Design review of a minibinder against a Bacillota cupin type-2 domain-containing protein

The binder covered a surface of strands and loops on a cupin type-2 domain-containing protein from Bacillota. This surface combined a stretch near the end of the target chain, mixing hydrophobic and polar side chains, with neighbouring aromatic and acidic residues. All structures and effects described here came from a computed model and remain predictions, unverified by measurement.

Target sequence: MSKSKIEERLFKISELACFDPNEGKKSFFYETDKTAGALWCLEPGQSVFKHSHTTSDDLWICVQGTGTFYPGHDEEVEITKGDLIISRPGEQHGMKNTGDERFVFVGVAGPHPMDLIVHD

Starting binder, 89 residues: SRELSESEFKKFAKEVQKEYQKAYEEYERSGSGISPREFVVEFMRKAFKKFLEKYPGVDFSKELGGRKFSSEEEAFRAFVRRLHREFIV

The two are predicted to dock like this:
């Protein structure tokens, strides 16, 4: 059995974090045939548009800041560091940094193939 | 063979996403007997076929992990992963 190098398995959020002044920034840190993981970095006012996946789970883990989660049905839910959100197939999910500070969350999703359905 | 540029793949992926949204909306309205998973997989296989036809002779192994694929199925799975990276901009 081959062994993985630790540098391919251990990631530091402080090193992954990357912000774009014009839009929310998604930075993948791993991807397999089954799942993928990414870090979302939002300056104040930036967002991830509301969407869903037809056959995949999407787990969001808030690691820094406070923002607003949009589960659909015109609902708004405050999300802060330490909160976890699971979005199952067909469940809408969007996020906006409605705070004054940087907002960072981890997303892990799968299985592939992962589609995207955009919602208003 | 030539290598596919990142900008070329991003353009292709954006077209695929627009086509997918329309196809899914029609699928949902039609009351089809095809399961949602079958629909998604079948669409992605058609997108992969279109990709190969549009970019014949292109070596995209670098864009899909920097290795040679042992089968068409392995290449398809790599294509799906790469496409997913472009869906949320």
């Amino acid at each position: 059995m081959s062994k993985s190098k630790i540098e391919e398995r251990l990631f530091k959020i402080s090193e992954l974090a990357c912000f774009d002044p014009n839009e929310g920034k998604k930075s993948f840190f791993y991807e397999t045939d089954k799942t993928a993981g990414a870090l979302w970095c939002l300056e104040p006012g930036q967002s991830v548009f509301k969407h869903s996946h037809t056959t995949s789970d999407d787990l969001w883990i808030c690691v820094q800041g406070t923002g607003t989660f949009y589960p659909g049905h015109d609902e708004e839910v405050e999300i802060t560091k330490g909160d976890l959100i699971i979005s199952r197939p067909g469940e809408q999910h969007g996020m906006k940094n409605t705070g004054d500070e940087r907002f960072v969350f981890v997303g892990v999703a799968g299985p592939h193939p992962m589609d995207l359905i955009v919602h208003d | 063979s030539r290598e596919l540029s990142e900008s070329e793949f991003k353009k292709f992926a954006k077209e695929v996403q627009k086509e997918y949204q329309k196809a899914y909306e029609e699928y949902e309205r039609s009351g089809s007997g095809i399961s949602p998973r079958e629909f998604v997989v079948e669409f992605m296989r058609k997108a992969f076929k279109k990709f190969l036809e549009k970019y014949p002779g292109v070596d995209f192994s670098k864009e899909l992990g920097g290795r040679k694929f042992s089968s068409e199925e392995e290449a398809f799975r790599a294509f799906v992963r790469r496409l997913h990276r472009e869906f949320i901009v």

At the start, the binder's first helix lay along target D115 to V118, and its second met target T54, H112, P113 and D115. The third helix reached target F28, E31 and D33 as well as H112 to L116, and the tail touched target W40, H51 and L116. Each mutant was made from, and compared with, the working design, meaning the best design up to that point.

1. Predicted binding, given Q21D/H84L/F87V, dropped sharply. Binder Q21 had hydrogen-bonded to the target V118 backbone, H84 had rested against target F28, H112 and M114, and F87 against target D115 and L116. The mutant could not be placed reliably on the target, so its new contacts were unknown, and no single edit could be blamed.

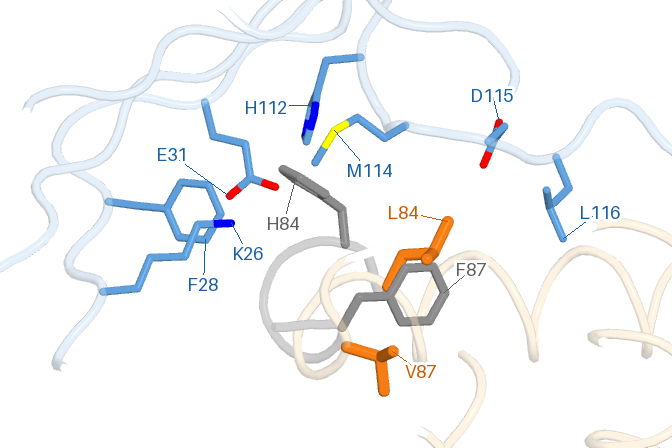
Binder edits H84L/F87V, with old side chains gray, new ones orange and target residues blue, including F28, H112, M114, D115 and L116. The close-ups each come from a single predicted structure, whose polar contacts are dashed; the description keeps to bonds found in a majority of the models.

2. R85P was a probable impairment on this target. In the third helix, proline kept the contact with target F28 but lost arginine's salt bridge to target E31. Proline also lacks the backbone hydrogen that helices use for bonding, so it may have disturbed the helix end.

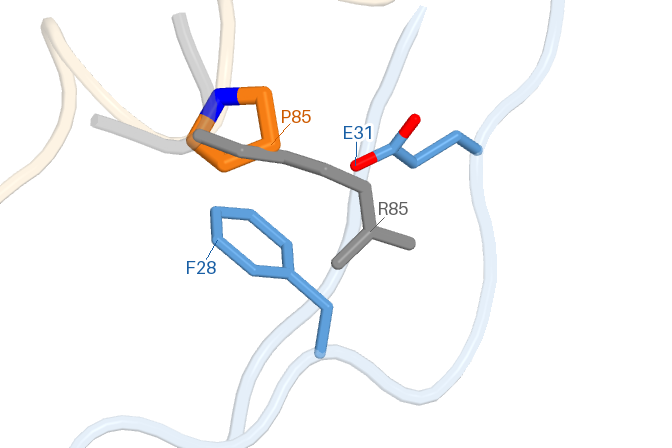
Binder edit R85P with target F28 and E31.

3. Modelled affinity following R85L was maintained relative to the working design, which stayed unchanged. Leucine also kept target F28 and lost the salt bridge, while its backbone bonded to target K26 and binder R81 took up a bridge to target E31. The bridge from position 85 therefore seemed dispensable, suggesting that proline's cost lay in its backbone.

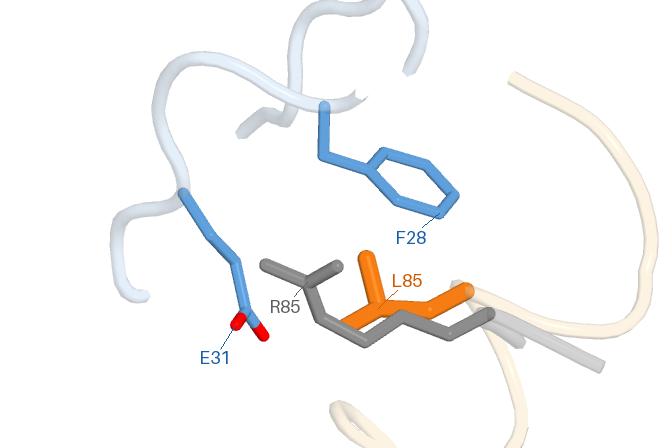
Binder edit R85L beside target F28 and E31.

4. H84I was a large loss for predicted binding. Of histidine's contacts with target F28, H112 and M114, isoleucine kept only M114. The binder shifted, and its V40, M44 and R81 lost contacts too. A side chain branched next to the backbone may have fitted poorly where the third helix approached the target.

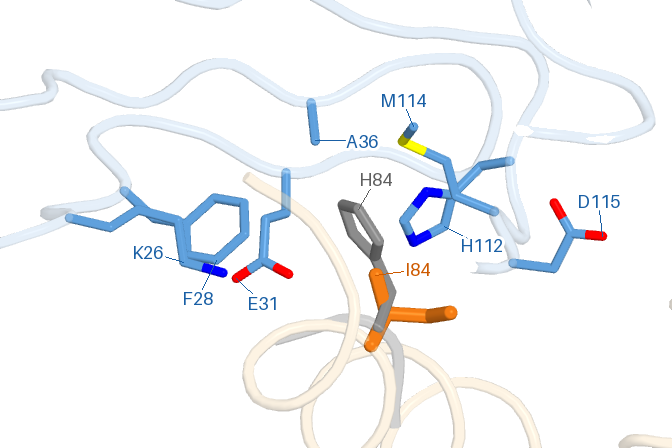
Binder edit H84I among target residues including F28, H112 and M114.

5. Predicted binding, given Y20H, rose, and the edit entered the working design. On the first helix, histidine preserved tyrosine's hydrogen bond and contact with target D115 while giving up target I117. The smaller polar ring may have sat more comfortably beside the aspartate, though the contacts alone did not explain the gain.

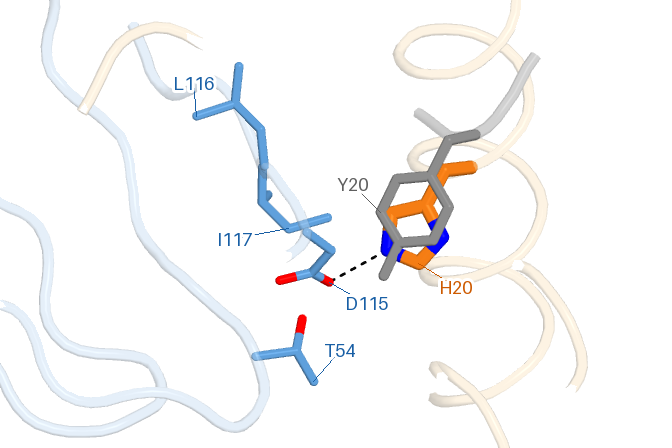
Binder edit Y20H with target T54, D115, L116 and I117.

6. R37P/V40A/V41R, all in the second helix, was a probable severe impairment. Binder position 37 exchanged a hydrogen bond to the target H112 backbone for contact with target T55. Alanine only grazed target T55 and D115, where valine had nestled against T54, P113 and D115, while binder R41 still met target P113. Lost packing and a helical proline were both plausible causes.

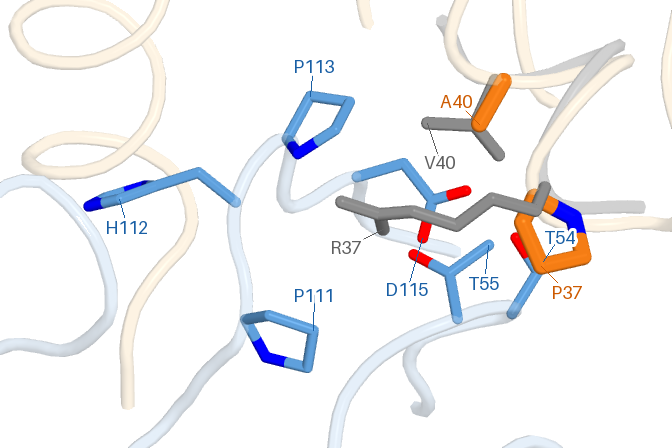
Binder edits R37P/V40A near target T54, T55, H112, P113 and D115.

7. Computed affinity following H84S increased over the working design, and the edit was kept. Serine gave up the ring's contacts with target F28 and H112, stayed against target M114 and hydrogen-bonded to its backbone. Binder F87 also reached target M114, and binder I88 left target W40 and made a backbone bond to target K26. Set beside isoleucine, this suggested a site suited to a small polar group.

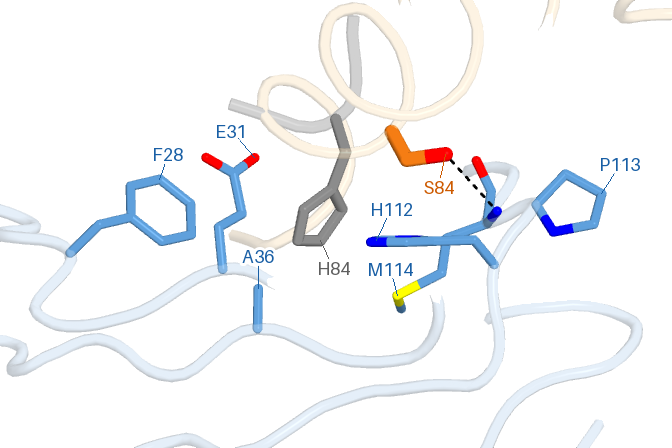
Binder edit H84S with target F28, H112, P113 and M114.

8. V41L/K49E/P56K was a gain for predicted binding, and all three edits were carried forward. Leucine touched target P113 as valine had, while binder positions 49, in the second helix, and 56, in a loop, had no lasting target contact before or after. Binder V40 gained target T55, and binder R81 bonded to the target E31 backbone. No edit could be credited separately.

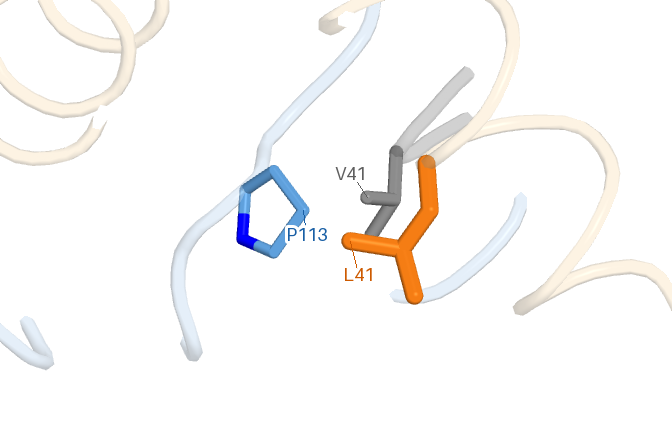
Binder edit V41L beside target P113.

9. Expected binding, given I88F, stayed level, and isoleucine was retained. In the binder's tail, phenylalanine kept the backbone bond to target K26 and the contacts with target F28, A109 and M114, and extended to target A36 through A38, G107 and V108. Touching more of the target brought no evident benefit.

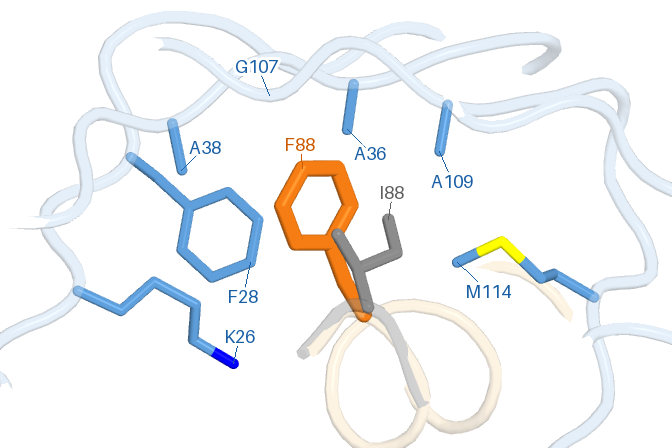
Binder edit I88F among target K26, F28, A36, A38, G107, A109 and M114.

10. F87R was a probable major impairment on the target. Phenylalanine, late in the third helix, had lain across target M114, D115 and L116, whereas arginine merely brushed target K26. It formed no salt bridge with target D115, which suggested that this stretch was better served by a hydrophobic cover than by an opposite charge.

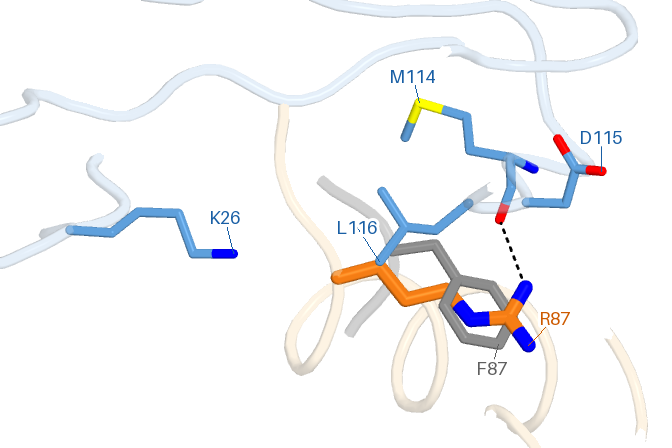
Binder edit F87R with target K26, M114, D115 and L116.

11. Predicted affinity following V40H/R85K/I88Y decreased from that of the working design. Binder H40 added hydrogen bonds to target T55 and D115 but lost T54, lysine kept the bridge to target E31, and tyrosine bonded to the backbone of target A38, G107 and V108. The new bonds may not have repaid the cost of stripping water from polar groups, but the responsible edit was not isolated.

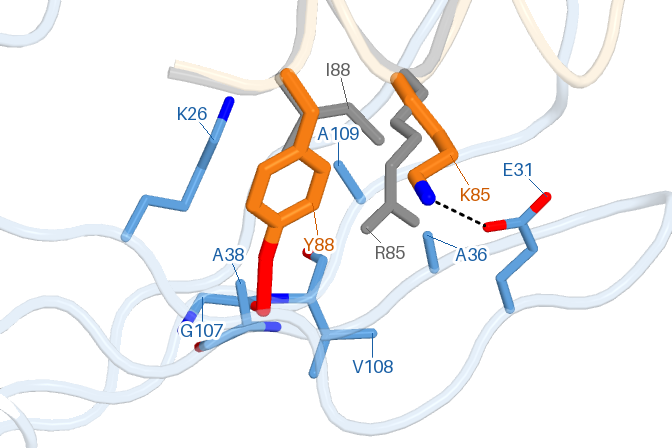
Binder edits R85K/I88Y near target K26, E31, A38, G107 and V108.

12. M44I was binding-neutral in the model and was not adopted. Methionine and isoleucine both leaned on target P113 from the second helix, so either hydrophobic shape seemed adequate against the proline ring.

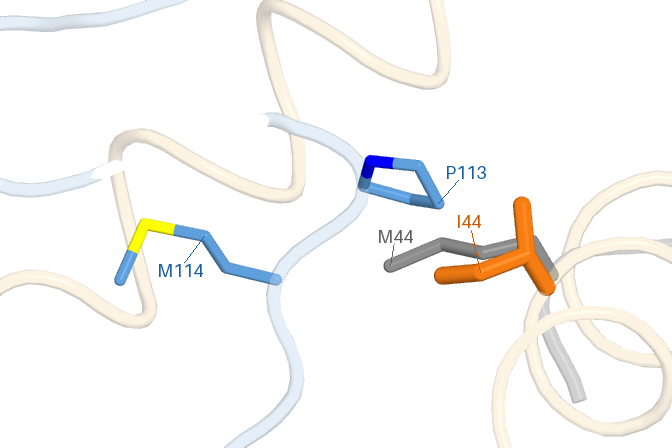
Binder edit M44I beside target P113 and M114.

13. Computed binding, given H20F/F43Y/R85K, stayed level, leaving the working design unchanged. Binder F20 lost the hydrogen bond to target D115 but touched target T54, D115 and I117. Binder position 43 lost its contact with target D115, and lysine preserved the bridge to target E31. Broader packing may have offset the losses, although combined edits can mask one another.

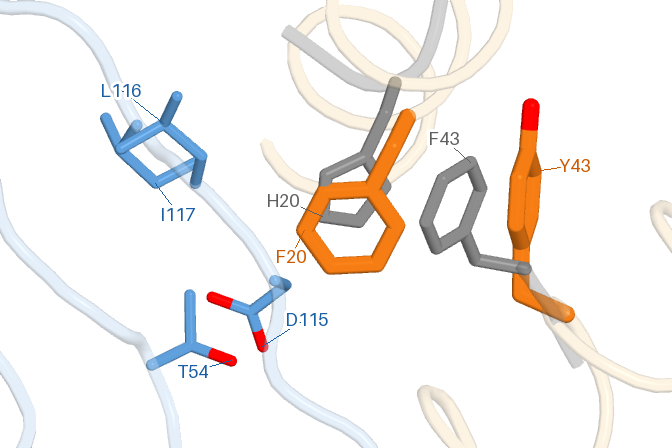
Binder edits H20F/F43Y with target T54, D115, L116 and I117.

14. P36H/V40K/V89T was a probable impairment, and a large one. Binder position 36 remained marginal to the interface. Lysine formed a salt bridge with target D115 and bonds to target T55 and P113, while binder H20 lost its own bond to D115. At the binder's tip, threonine traded valine's contacts with target V48, F49 and L116 for hydrogen bonds to target W40, H51 and W60. Competition for the aspartate or lost hydrophobic contact could have been responsible.

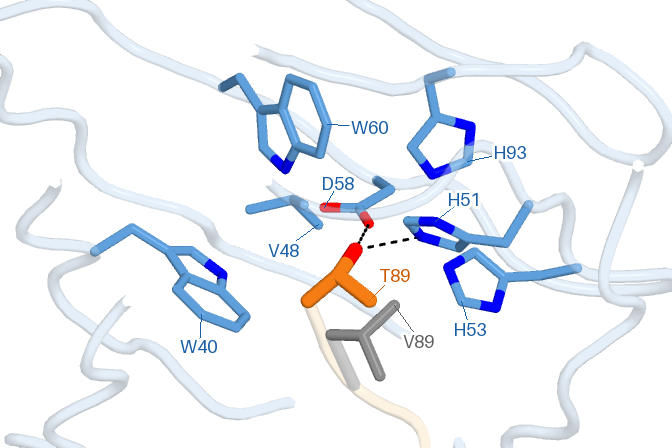
Binder edit V89T among target residues including W40, V48, H51 and W60.

15. Modelled affinity following Q17V/V40S/R81L decreased against the working design. Binder V17 still touched target L116 but lost the bond to its backbone, and binder S40 made only glancing contacts. Leucine met target H112 in place of arginine's salt bridges to target E31 and D33. Each edit removed something, so the cost could not be apportioned.

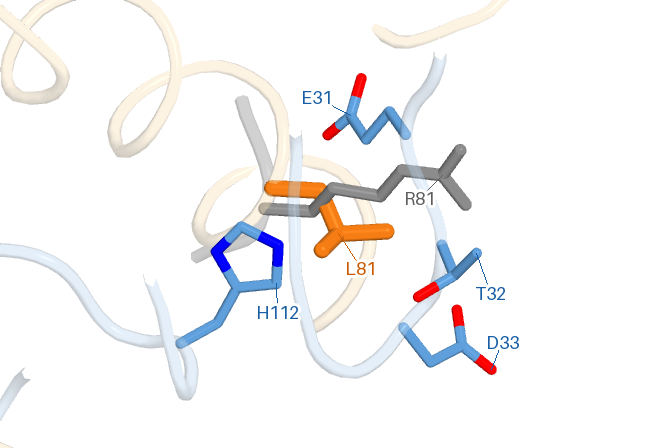
Binder edit R81L with target E31, T32, D33 and H112.

16. Q17Y was a loss for expected binding. Tyrosine touched target L116 and V118 from the first helix, but lacked glutamine's hydrogen bond to the L116 backbone. As this edit came alone, it suggested that the well-placed amide was worth more than added bulk, consistent with the mutant containing Q17V.

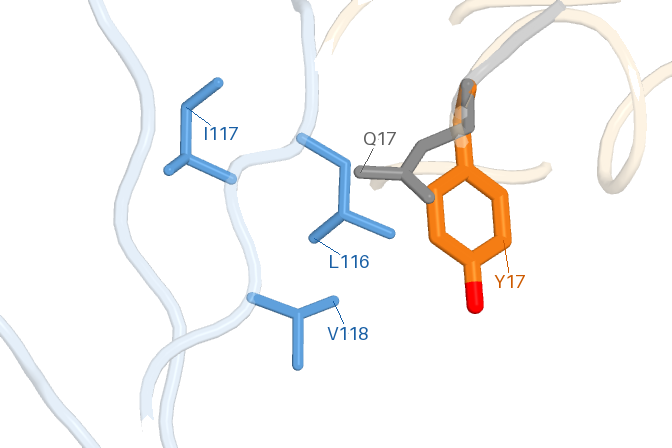
Binder edit Q17Y beside target L116, I117 and V118.

17. Predicted binding, given R37V, stayed level, and arginine was retained. Both side chains only skimmed target T55, and the loss of contact between binder L41 and target P113 carried no evident penalty. Binder position 37 appeared peripheral in this design.

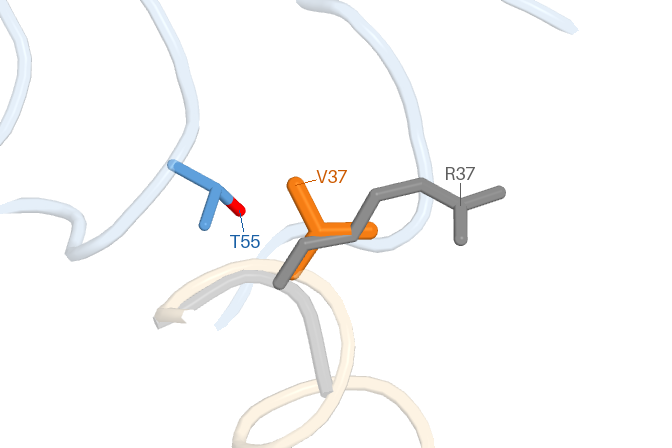
Binder edit R37V with target T55.

The best design overall was mutant 8, carrying Y20H/V41L/K49E/P56K/H84S. Its interface was modelled with confidence, and its predicted binding was far better than that of the start.

Final sequence: SRELSESEFKKFAKEVQKEHQKAYEEYERSGSGISPREFVLEFMRKAFEKFLEKYKGVDFSKELGGRKFSSEEEAFRAFVRRLSREFIV

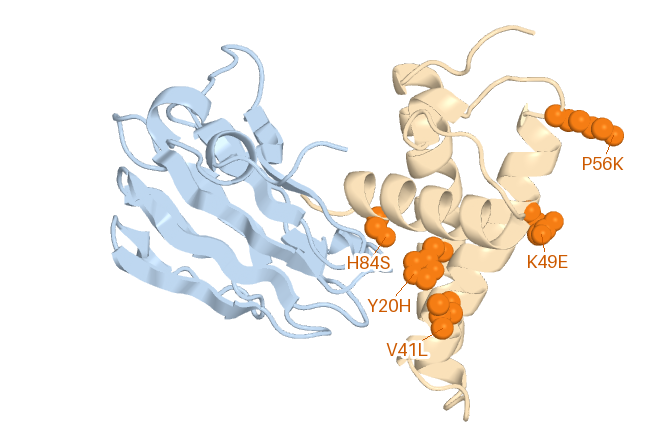
The whole final complex, with the target pale blue, the binder pale orange and side chains that differ from the start as orange spheres.

The predictions favored a binder that followed target P113 to V118, bonding to its backbone and covering its hydrophobic side chains. Binder S84, Q17 and Q21 supplied the bonds, to target M114, L116 and V118 respectively. Single edits supported a small polar residue at binder position 84, glutamine at 17, a hydrophobic ring at 87, and histidine over tyrosine at 20, facing target D115. Evidence from combined edits, and so less certain, favored compact hydrophobic side chains at binder positions 40 and 89, and arginine at 81 against target E31 and D33. Binder L41, E49 and K56 were favored only as a set.

The binder tolerated valine at 37, isoleucine at 44, leucine at 85 and phenylalanine at 88. The predictions argued against proline at 85, isoleucine at 84, arginine at 87 and tyrosine at 17. More tentatively, they argued against replacing hydrophobic residues at 40, 88 and 89 with more polar ones, even where new hydrogen bonds formed.